# Side-chain changes in a nanobody against an EthD domain-containing protein

## The starting design

The target is an EthD domain-containing protein from Pseudomonadota, and the binder is a nanobody, numbered sequentially along its chain rather than by an antibody scheme.

Target sequence: MYMVAFCYPNGEARKFDYEHLVNRHLPLGVGLTHKHLEIKPLKIVAYFPVHGPNNKEDSSPYSAITNVYFEKKEEAEKFLGLFDVEEAARLLSEDFPNYTPGPPSVLMARVTEITDMDALVDQFVQTQ

Starting design: QVKLEESGGGLVQAGGSLRLSCAASGSLSRFFWVGWFRQAPGKEREFVADIAKSERVKYYADSVKGRFTIYRDNYKNTVYLQMNSLKPEDTAVYYCNAHSMREAKTYWGQGTQVTVSS

Predicted starting complex, target first:
């Protein structure tokens, strides 16, 4: 499993619009991905930081992070090419000012899920 | 390998103007966002302006809105920052950057010094 992360910058003067992302931008992005690339993400997970580590004016370096998941590496690589499609690049970039204080940073990663915490605890106990 | 080279920095009196240029060694059209950051001594690098590939979407930091204008010339592979009504607070090293969505990668220039005297 592979994912593409969009890391939106922090903006002290402008606030990130979470409702616009979820209700407007994500349907636009998935729709354009399906229309032009004939693929769909497996899922999208959005992270909205609630405060910094010390619960004060310290802020996350990011206003939001959205992780877009694909089964295969080739699908994730194809998805990165969406921004070379004229219609998609135009419509997506024109929507960014409606919800984000700045353009997102992008990365692609291989995904490993670790879900059995009891097994990890058991491994620790066995080495004590 | 893409190289970004800034020019146009220098010393200017407050209220003056400068135009920064950033020349790309390859095709500028490969980059979805191209823009400028700045770093004053002892401070963190801060965002100044970005322009999208379509040239119609621009972002400015609040501190520079109305004074700075970003534009790109994909034909010349160059991004410009027109800086008007300069203030001493604008004194910094200005860095060009370019982001390729396809590569998921950001490229940085070496920086150009801007000094605004009162």
């Amino acid at each position: 499993m592979y994912m593409v992360a969009f890391c939106y910058p922090n903006g002290e003067a402008r606030k990130f619009d979470y409702e616009h992302l979820v209700n407007r931008h994500l349907p636009l992005g998935v729709g354009l991905t399906h229309k032009h690339l004939e693929i769909k993400p497996l899922k999208i997970v959005a992270y909205f930081p609630v405060h910094g580590p010390n619960n004060k004016e310290d802020s996350s370096p990011y206003s939001a992070i959205t992780n877009v998941y694909f089964e295969k590496k080739e699908e994730a690589e194809k998805f990165l090419g969406l921004f070379d499609v004229e219609e998609a690049a135009r419509l997506l970039s024109e929507d960014f000012p409606n919800y984000t204080p700045g353009p997102p940073s992008v990365l692609m990663a291989r995904v490993t899920e670790i879900t059995d915490m009891d097994a990890l605890v058991d491994q620790f106990v066995q080495t004590q | 390998q893409v190289k970004l080279e800034e020019s146009g920095g220098g010393l200017v009196q407050a209220g003056g103007s400068l135009r920064l240029s950033c020349a790309a060694s390859g095709s500028l059209s490969r980059f979805f966002w191209v823009g400028w950051f700045r770093q004053a001594p002892g401070k963190e690098r801060e965002f100044v302006a970005d322009i999208a590939k379509s040239e119609r979407v621009k972002y400015y930091a609040d501190s520079v809105k109305g004074r700075f204008t970003i534009y790109r010339d994909n034909y010349k592979n160059t991004v410009y920052l027109q800086m008007n009504s300069l203030k001493p607070e604008d004194t910094a090293v200005y860095y060009c950057n370019a982001h390729s969505m396809r590569e998921a990668k950001t490229y940085w220039g070496q920086g150009t010094q801007v000094t605004v005297s009162s």

All structures and effects on binding described here are computed, not measured.

The nanobody sits across a helical stretch of the target and the adjoining loop and strand. In CDR1, F32 lies against target F83, A89, S93 and F96, and W33 against target F96 and P103. CDR2 covers the target's proline-rich loop with D50 and Y59, and meets the helical stretch with R56 and V57. In CDR3, M101 and A104 reach target V106, while R102 pairs with target D84.

## W33F + Y59S + R102W

Binder W33 rests on target F96 and P103, Y59 spans target F96, P97 and P101 to P103, and R102 forms a salt bridge with target D84. The prediction is that this mutant probably impairs binding, so the starting design stays.

No reliable pose emerges. Losing the broad tyrosine ring or the salt bridge could be responsible, but the changes cannot be separated.

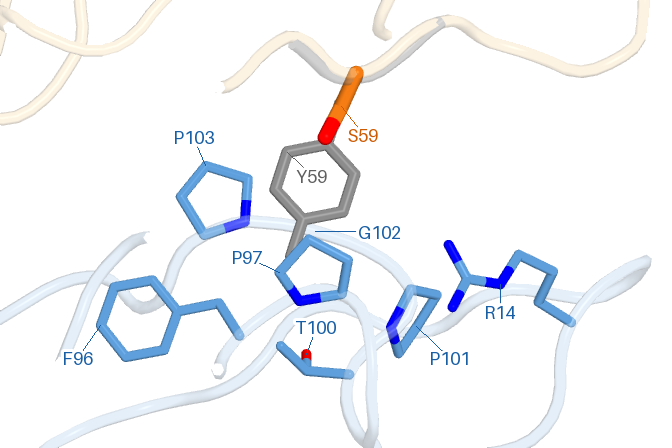
Binder Y59S near target F96, P97 and P101 to P103, laid onto the earlier pose, with the old side chain gray, the new one orange and target residues blue. These views use one predicted model apiece and draw its polar contacts as dashes; the discussion ignores those that don't recur across predictions.

## F32L + S54F + M101F

Binder F32 lies against the target's helical stretch, S54 in CDR2 grazes target S93, and M101 touches target F83 and V106. I'd call this mutant a predicted winner, and it becomes the best design so far.

F101 reaches target F6, F79 and L80 as well as F83 and V106, F54 lies on target A89 and R90, and L32 meets target F83, F96 and P104. Binder W33 and K53 gain hydrogen bonds to the target backbone. The new rings plausibly bury more nonpolar surface, though the credit is shared.

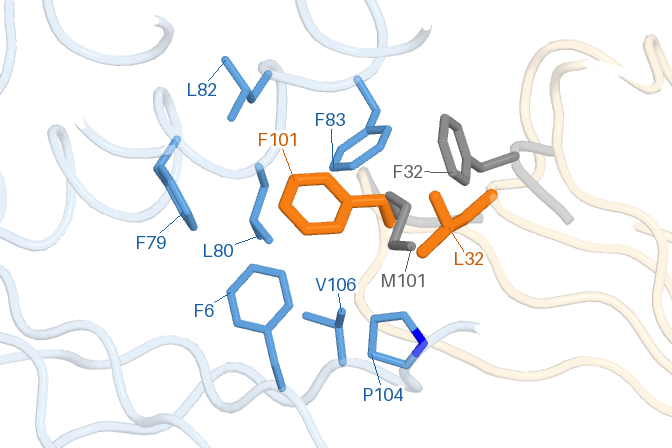
Binder M101F and F32L with target F6, F79, L80, F83, P104 and V106.

## V57H + A104M

Binder V57 touches target E94 and P97, and A104 sits against target V106 and L107. My guess from the modelling is that the pair greatly weakens binding, and it is dropped.

The mutant cannot be placed with confidence. Both changes enlarge a compact side chain already touching the target, so crowding is a possible cause.

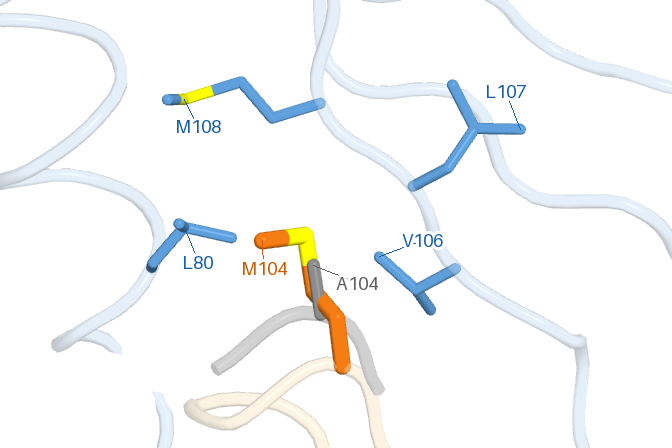
Binder A104M beside target L80, V106, L107 and M108.

## W33Y + R102M

Binder W33 now rests on target P103 and hydrogen-bonds to the backbone of target P104, while R102 still pairs with target D84. Following these changes, the target is expected to be bound far worse than by the best design so far, which stays.

The pose is uncertain. Methionine cannot form the salt bridge, and tyrosine brings a hydroxyl to a largely nonpolar surface; either might be costly.

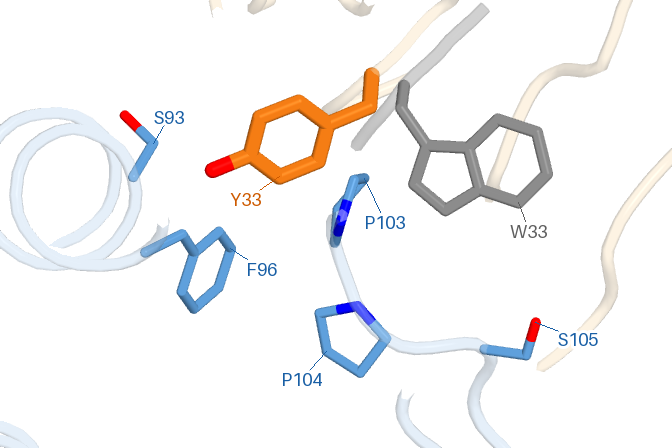
Binder W33Y near target S93, F96 and P103 to S105.

## W33F + H99K + F101M

Besides binder W33 on the target loop, this mutant alters H99 in CDR3, which touches target S105 and V106 and bonds to the latter's backbone, and F101 in the hydrophobic patch around target F83. By prediction, it should bind less avidly than the best design so far, and it is not kept.

F33 meets target S93, F96 and P103, and K99 touches target P104 and S105, but both positions lose their backbone hydrogen bonds. M101 retains only target F83 and V106. Weaker anchoring along the strand and poorer filling of the patch may both contribute.

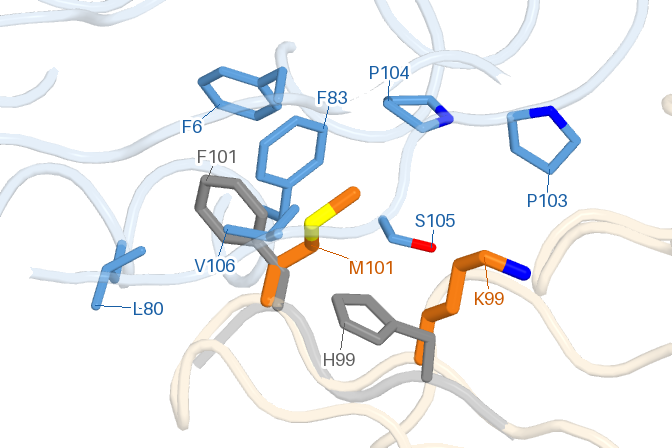
Binder F101M and H99K with target F6, L80, F83 and P103 to V106.

## W33F + F54D + F101M

Here binder W33 and F101 change together with F54, which lies on target A89 and R90. Benchmarked against the best design so far, the mutant ranks lower for predicted binding and is set aside.

F33 touches target F96 and P103, and M101 keeps target F6, F79, L80 and F83 but loses V106. D54 gives up the ring's contacts and sits near target E94, where like charges probably repel.

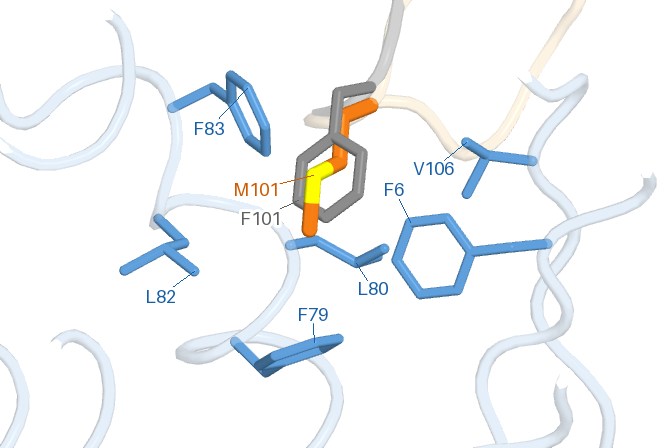
Binder F101M among target F6, F79, L80, F83 and V106.

## Y59P + K105D

Binder Y59 covers target P101 to P103, whereas K105 in CDR3 only brushes target V106. On the modelling, the pair probably impairs binding severely, and neither change is retained.

No dependable complex results. Proline removes the ring and may distort the binder's backbone, although the charge reversal could also matter.

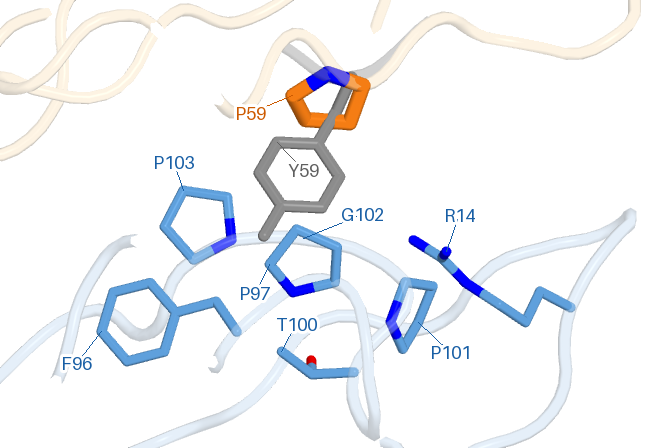
Binder Y59P, laid onto the earlier pose, near target F96, P97 and T100 to P103.

## W33F + A52N + K105R

Binder W33 holds target P103 and P104, A52 in CDR2 has no consistent partner, and K105 skims target V106. I'd call this mutant a predicted winner by a wide margin, and it becomes the best design so far.

N52 hydrogen-bonds to target S93, and F33 meets target S93, F96 and P103. Binder L32 gains target A89 and S93, and F54 gains target E86, although F101 loses target F79 and L80. R105 makes no lasting contact. W33F also appeared in mutants that fared worse, so the gain may depend on the smaller ring and the new hydrogen bond together seating the binder around target S93.

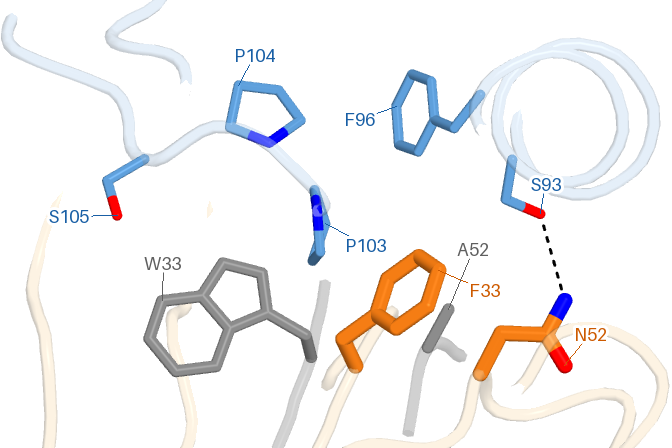
Binder W33F and A52N with target S93, F96 and P103 to S105.

## L32K + F33L + Y59G

Binder L32 touches target F83, A89 and S93, and F33 touches target S93, F96 and P103. Y59 covers the target loop and bonds to the backbone of T100. My guess from the predictions is that these changes weaken binding greatly, so they are discarded.

The binder finds no convincing position. Removing aromatic rings while putting a charge against nonpolar surface probably undermines the center of the interface.

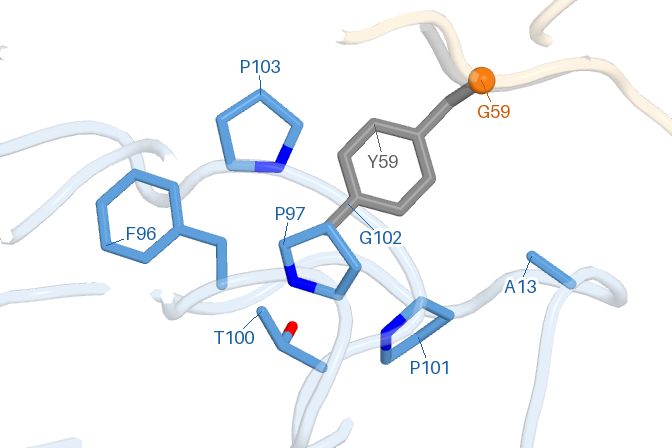
Binder Y59G, laid onto the earlier pose, beside target F96, P97 and T100 to P103.

## F33T + F101K

Binder F33 lies between the target's helical stretch and loop, and F101 contacts target F83, P104 and V106. After these changes, the target is predicted to be bound far worse, and the best design so far stands.

The placement is unreliable. Threonine probably leaves a gap, and lysine would be costly to bury in the hydrophobic patch.

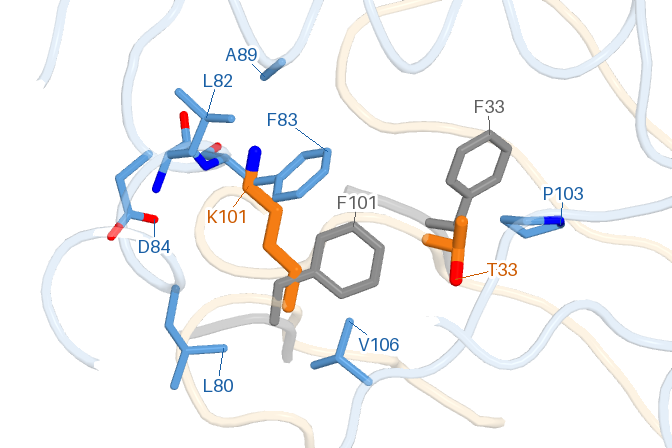
Binder F101K and F33T, laid onto the earlier pose, near target L80, F83, A89, P103 and V106.

## F54Y + H99Y + F101P

Binder F54 lies along target E86, A89 and R90, H99 bonds to the backbone of target V106, and F101 rests beside target F83. The mutant should, by computation, bind far less avidly, and it is not carried forward.

With no trustworthy pose, contacts cannot explain the result. Proline may reshape CDR3, so the tyrosines cannot be judged individually.

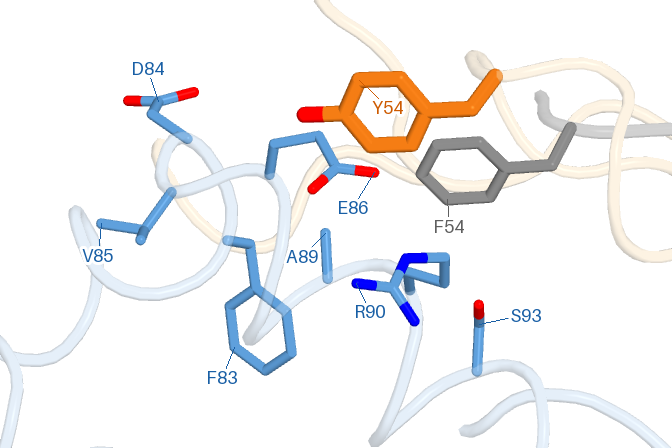
Binder F54Y beside target F83 to E86, A89, R90 and S93.

## R56T + H99Q

Binder R56 forms a salt bridge with target E94 but also sits near the like-charged target R90, and H99 lies on target S105 and V106. Set against the best design so far, this mutant ranks higher for predicted binding and replaces it.

T56 touches and hydrogen-bonds to target E94, plausibly keeping that partner while avoiding repulsion from R90. Q99 bonds to the backbone of target P104 instead of V106. Binder D62, in the framework, loses a backbone hydrogen bond to target E12. Neither change is tested alone.

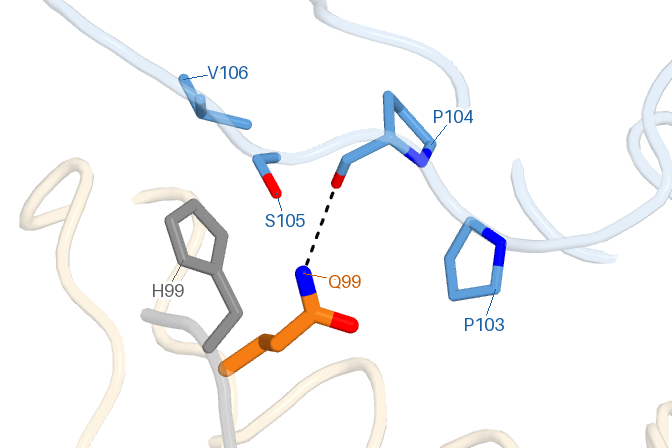
Binder H99Q alongside target P103 to V106.

## F33L + F54L + Y59H

Binder F33 contacts target S93, F96 and P103, F54 contacts target E86, A89 and R90, and Y59 covers the target loop. This mutant probably impairs predicted binding heavily, and it is dropped.

Its pose is unresolved. Leucine keeps hydrophobicity and histidine keeps a ring, which suggests that size and shape also matter at one or more of these sites.

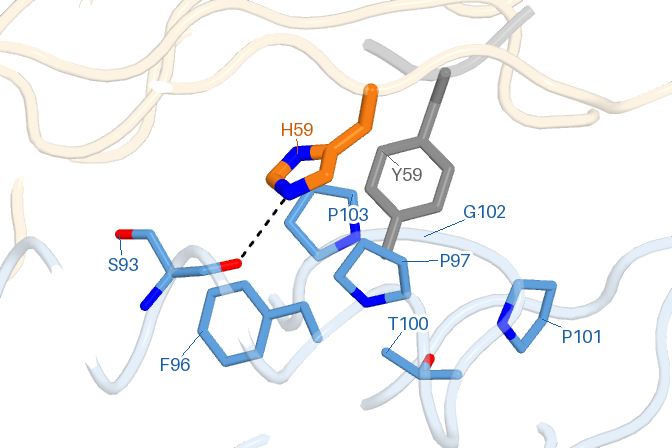
Binder Y59H near target F96, P97 and T100 to P103.

## L32S + F33V

Binder L32 touches target A89 and S93, and F33 touches target S93, F96 and P103. I'd call the pair a heavy loser in predicted binding, so the best design so far remains.

S32 merely grazes target F83, V33 has no stable contact, and the pose shifts. Binder F47 gains target G102 and P103, and K53 pairs with target D84, but the hydrogen bonds from binder N52 and T56 disappear. CDR1 bulk apparently helps hold CDR2 in register.

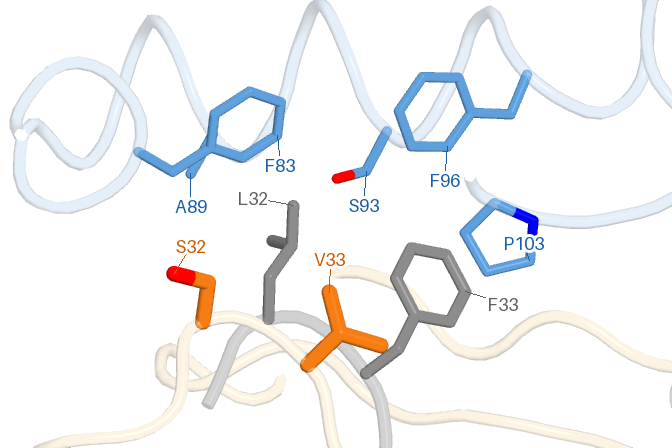
Binder L32S and F33V with target F83, A89, S93, F96 and P103.

## F33K + F101M + A104F

Binder F33 and F101 both touch target F96, with F101 also on target F83, P104 and V106, while A104 meets target V106 and L107. My guess from the models is that these changes sharply weaken binding, and none is kept.

No credible arrangement is found. A buried charge at binder position 33 and crowding at 104 are both plausible causes.

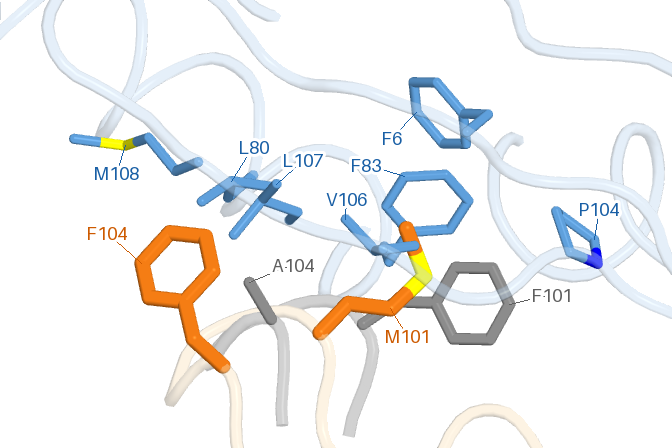
Binder F101M and A104F near target F6, L80, F83, P104 and V106 to M108.

## The resulting design and what the target favors

The best design overall carries F32L + W33F + A52N + S54F + R56T + H99Q + M101F + K105R. It is predicted to bind far better than the starting design, with a confidently modelled interface.

Final design: QVKLEESGGGLVQAGGSLRLSCAASGSLSRFLFVGWFRQAPGKEREFVADINKFETVKYYADSVKGRFTIYRDNYKNTVYLQMNSLKPEDTAVYYCNAQSFREARTYWGQGTQVTVSS

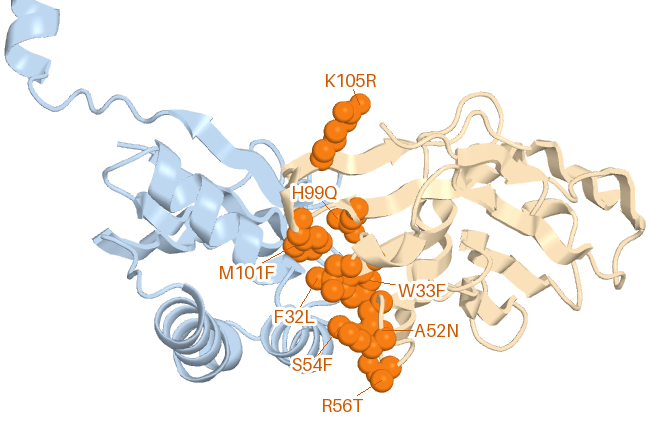
The whole final complex, with the target pale blue, the binder pale orange and side chains that differ from the start as orange spheres.

Because changes always came in groups, preferences at single positions are inferences. The predictions favor an interface carried by aromatic binder residues: F33 against target S93, F96 and P103, Y59 over the proline-rich loop, F101 beside target F83 and V106, and F54 along target E86, A89 and R90. Binder L32, V57 and a small A104 complete the nonpolar surface.

Around these, the models favor neutral hydrogen-bonding side chains, with binder N52 meeting target S93, T56 meeting target E94 and Q99 meeting the backbone of target P104. They also favor keeping binder R102 opposite target D84.

The predictions argue against replacing binder Y59, putting small or non-aromatic residues at 33, or enlarging 104. They also disfavor lysine at the nonpolar binder positions 32, 33 and 101, proline at 59 or 101, and an acidic side chain at 54, next to target E94.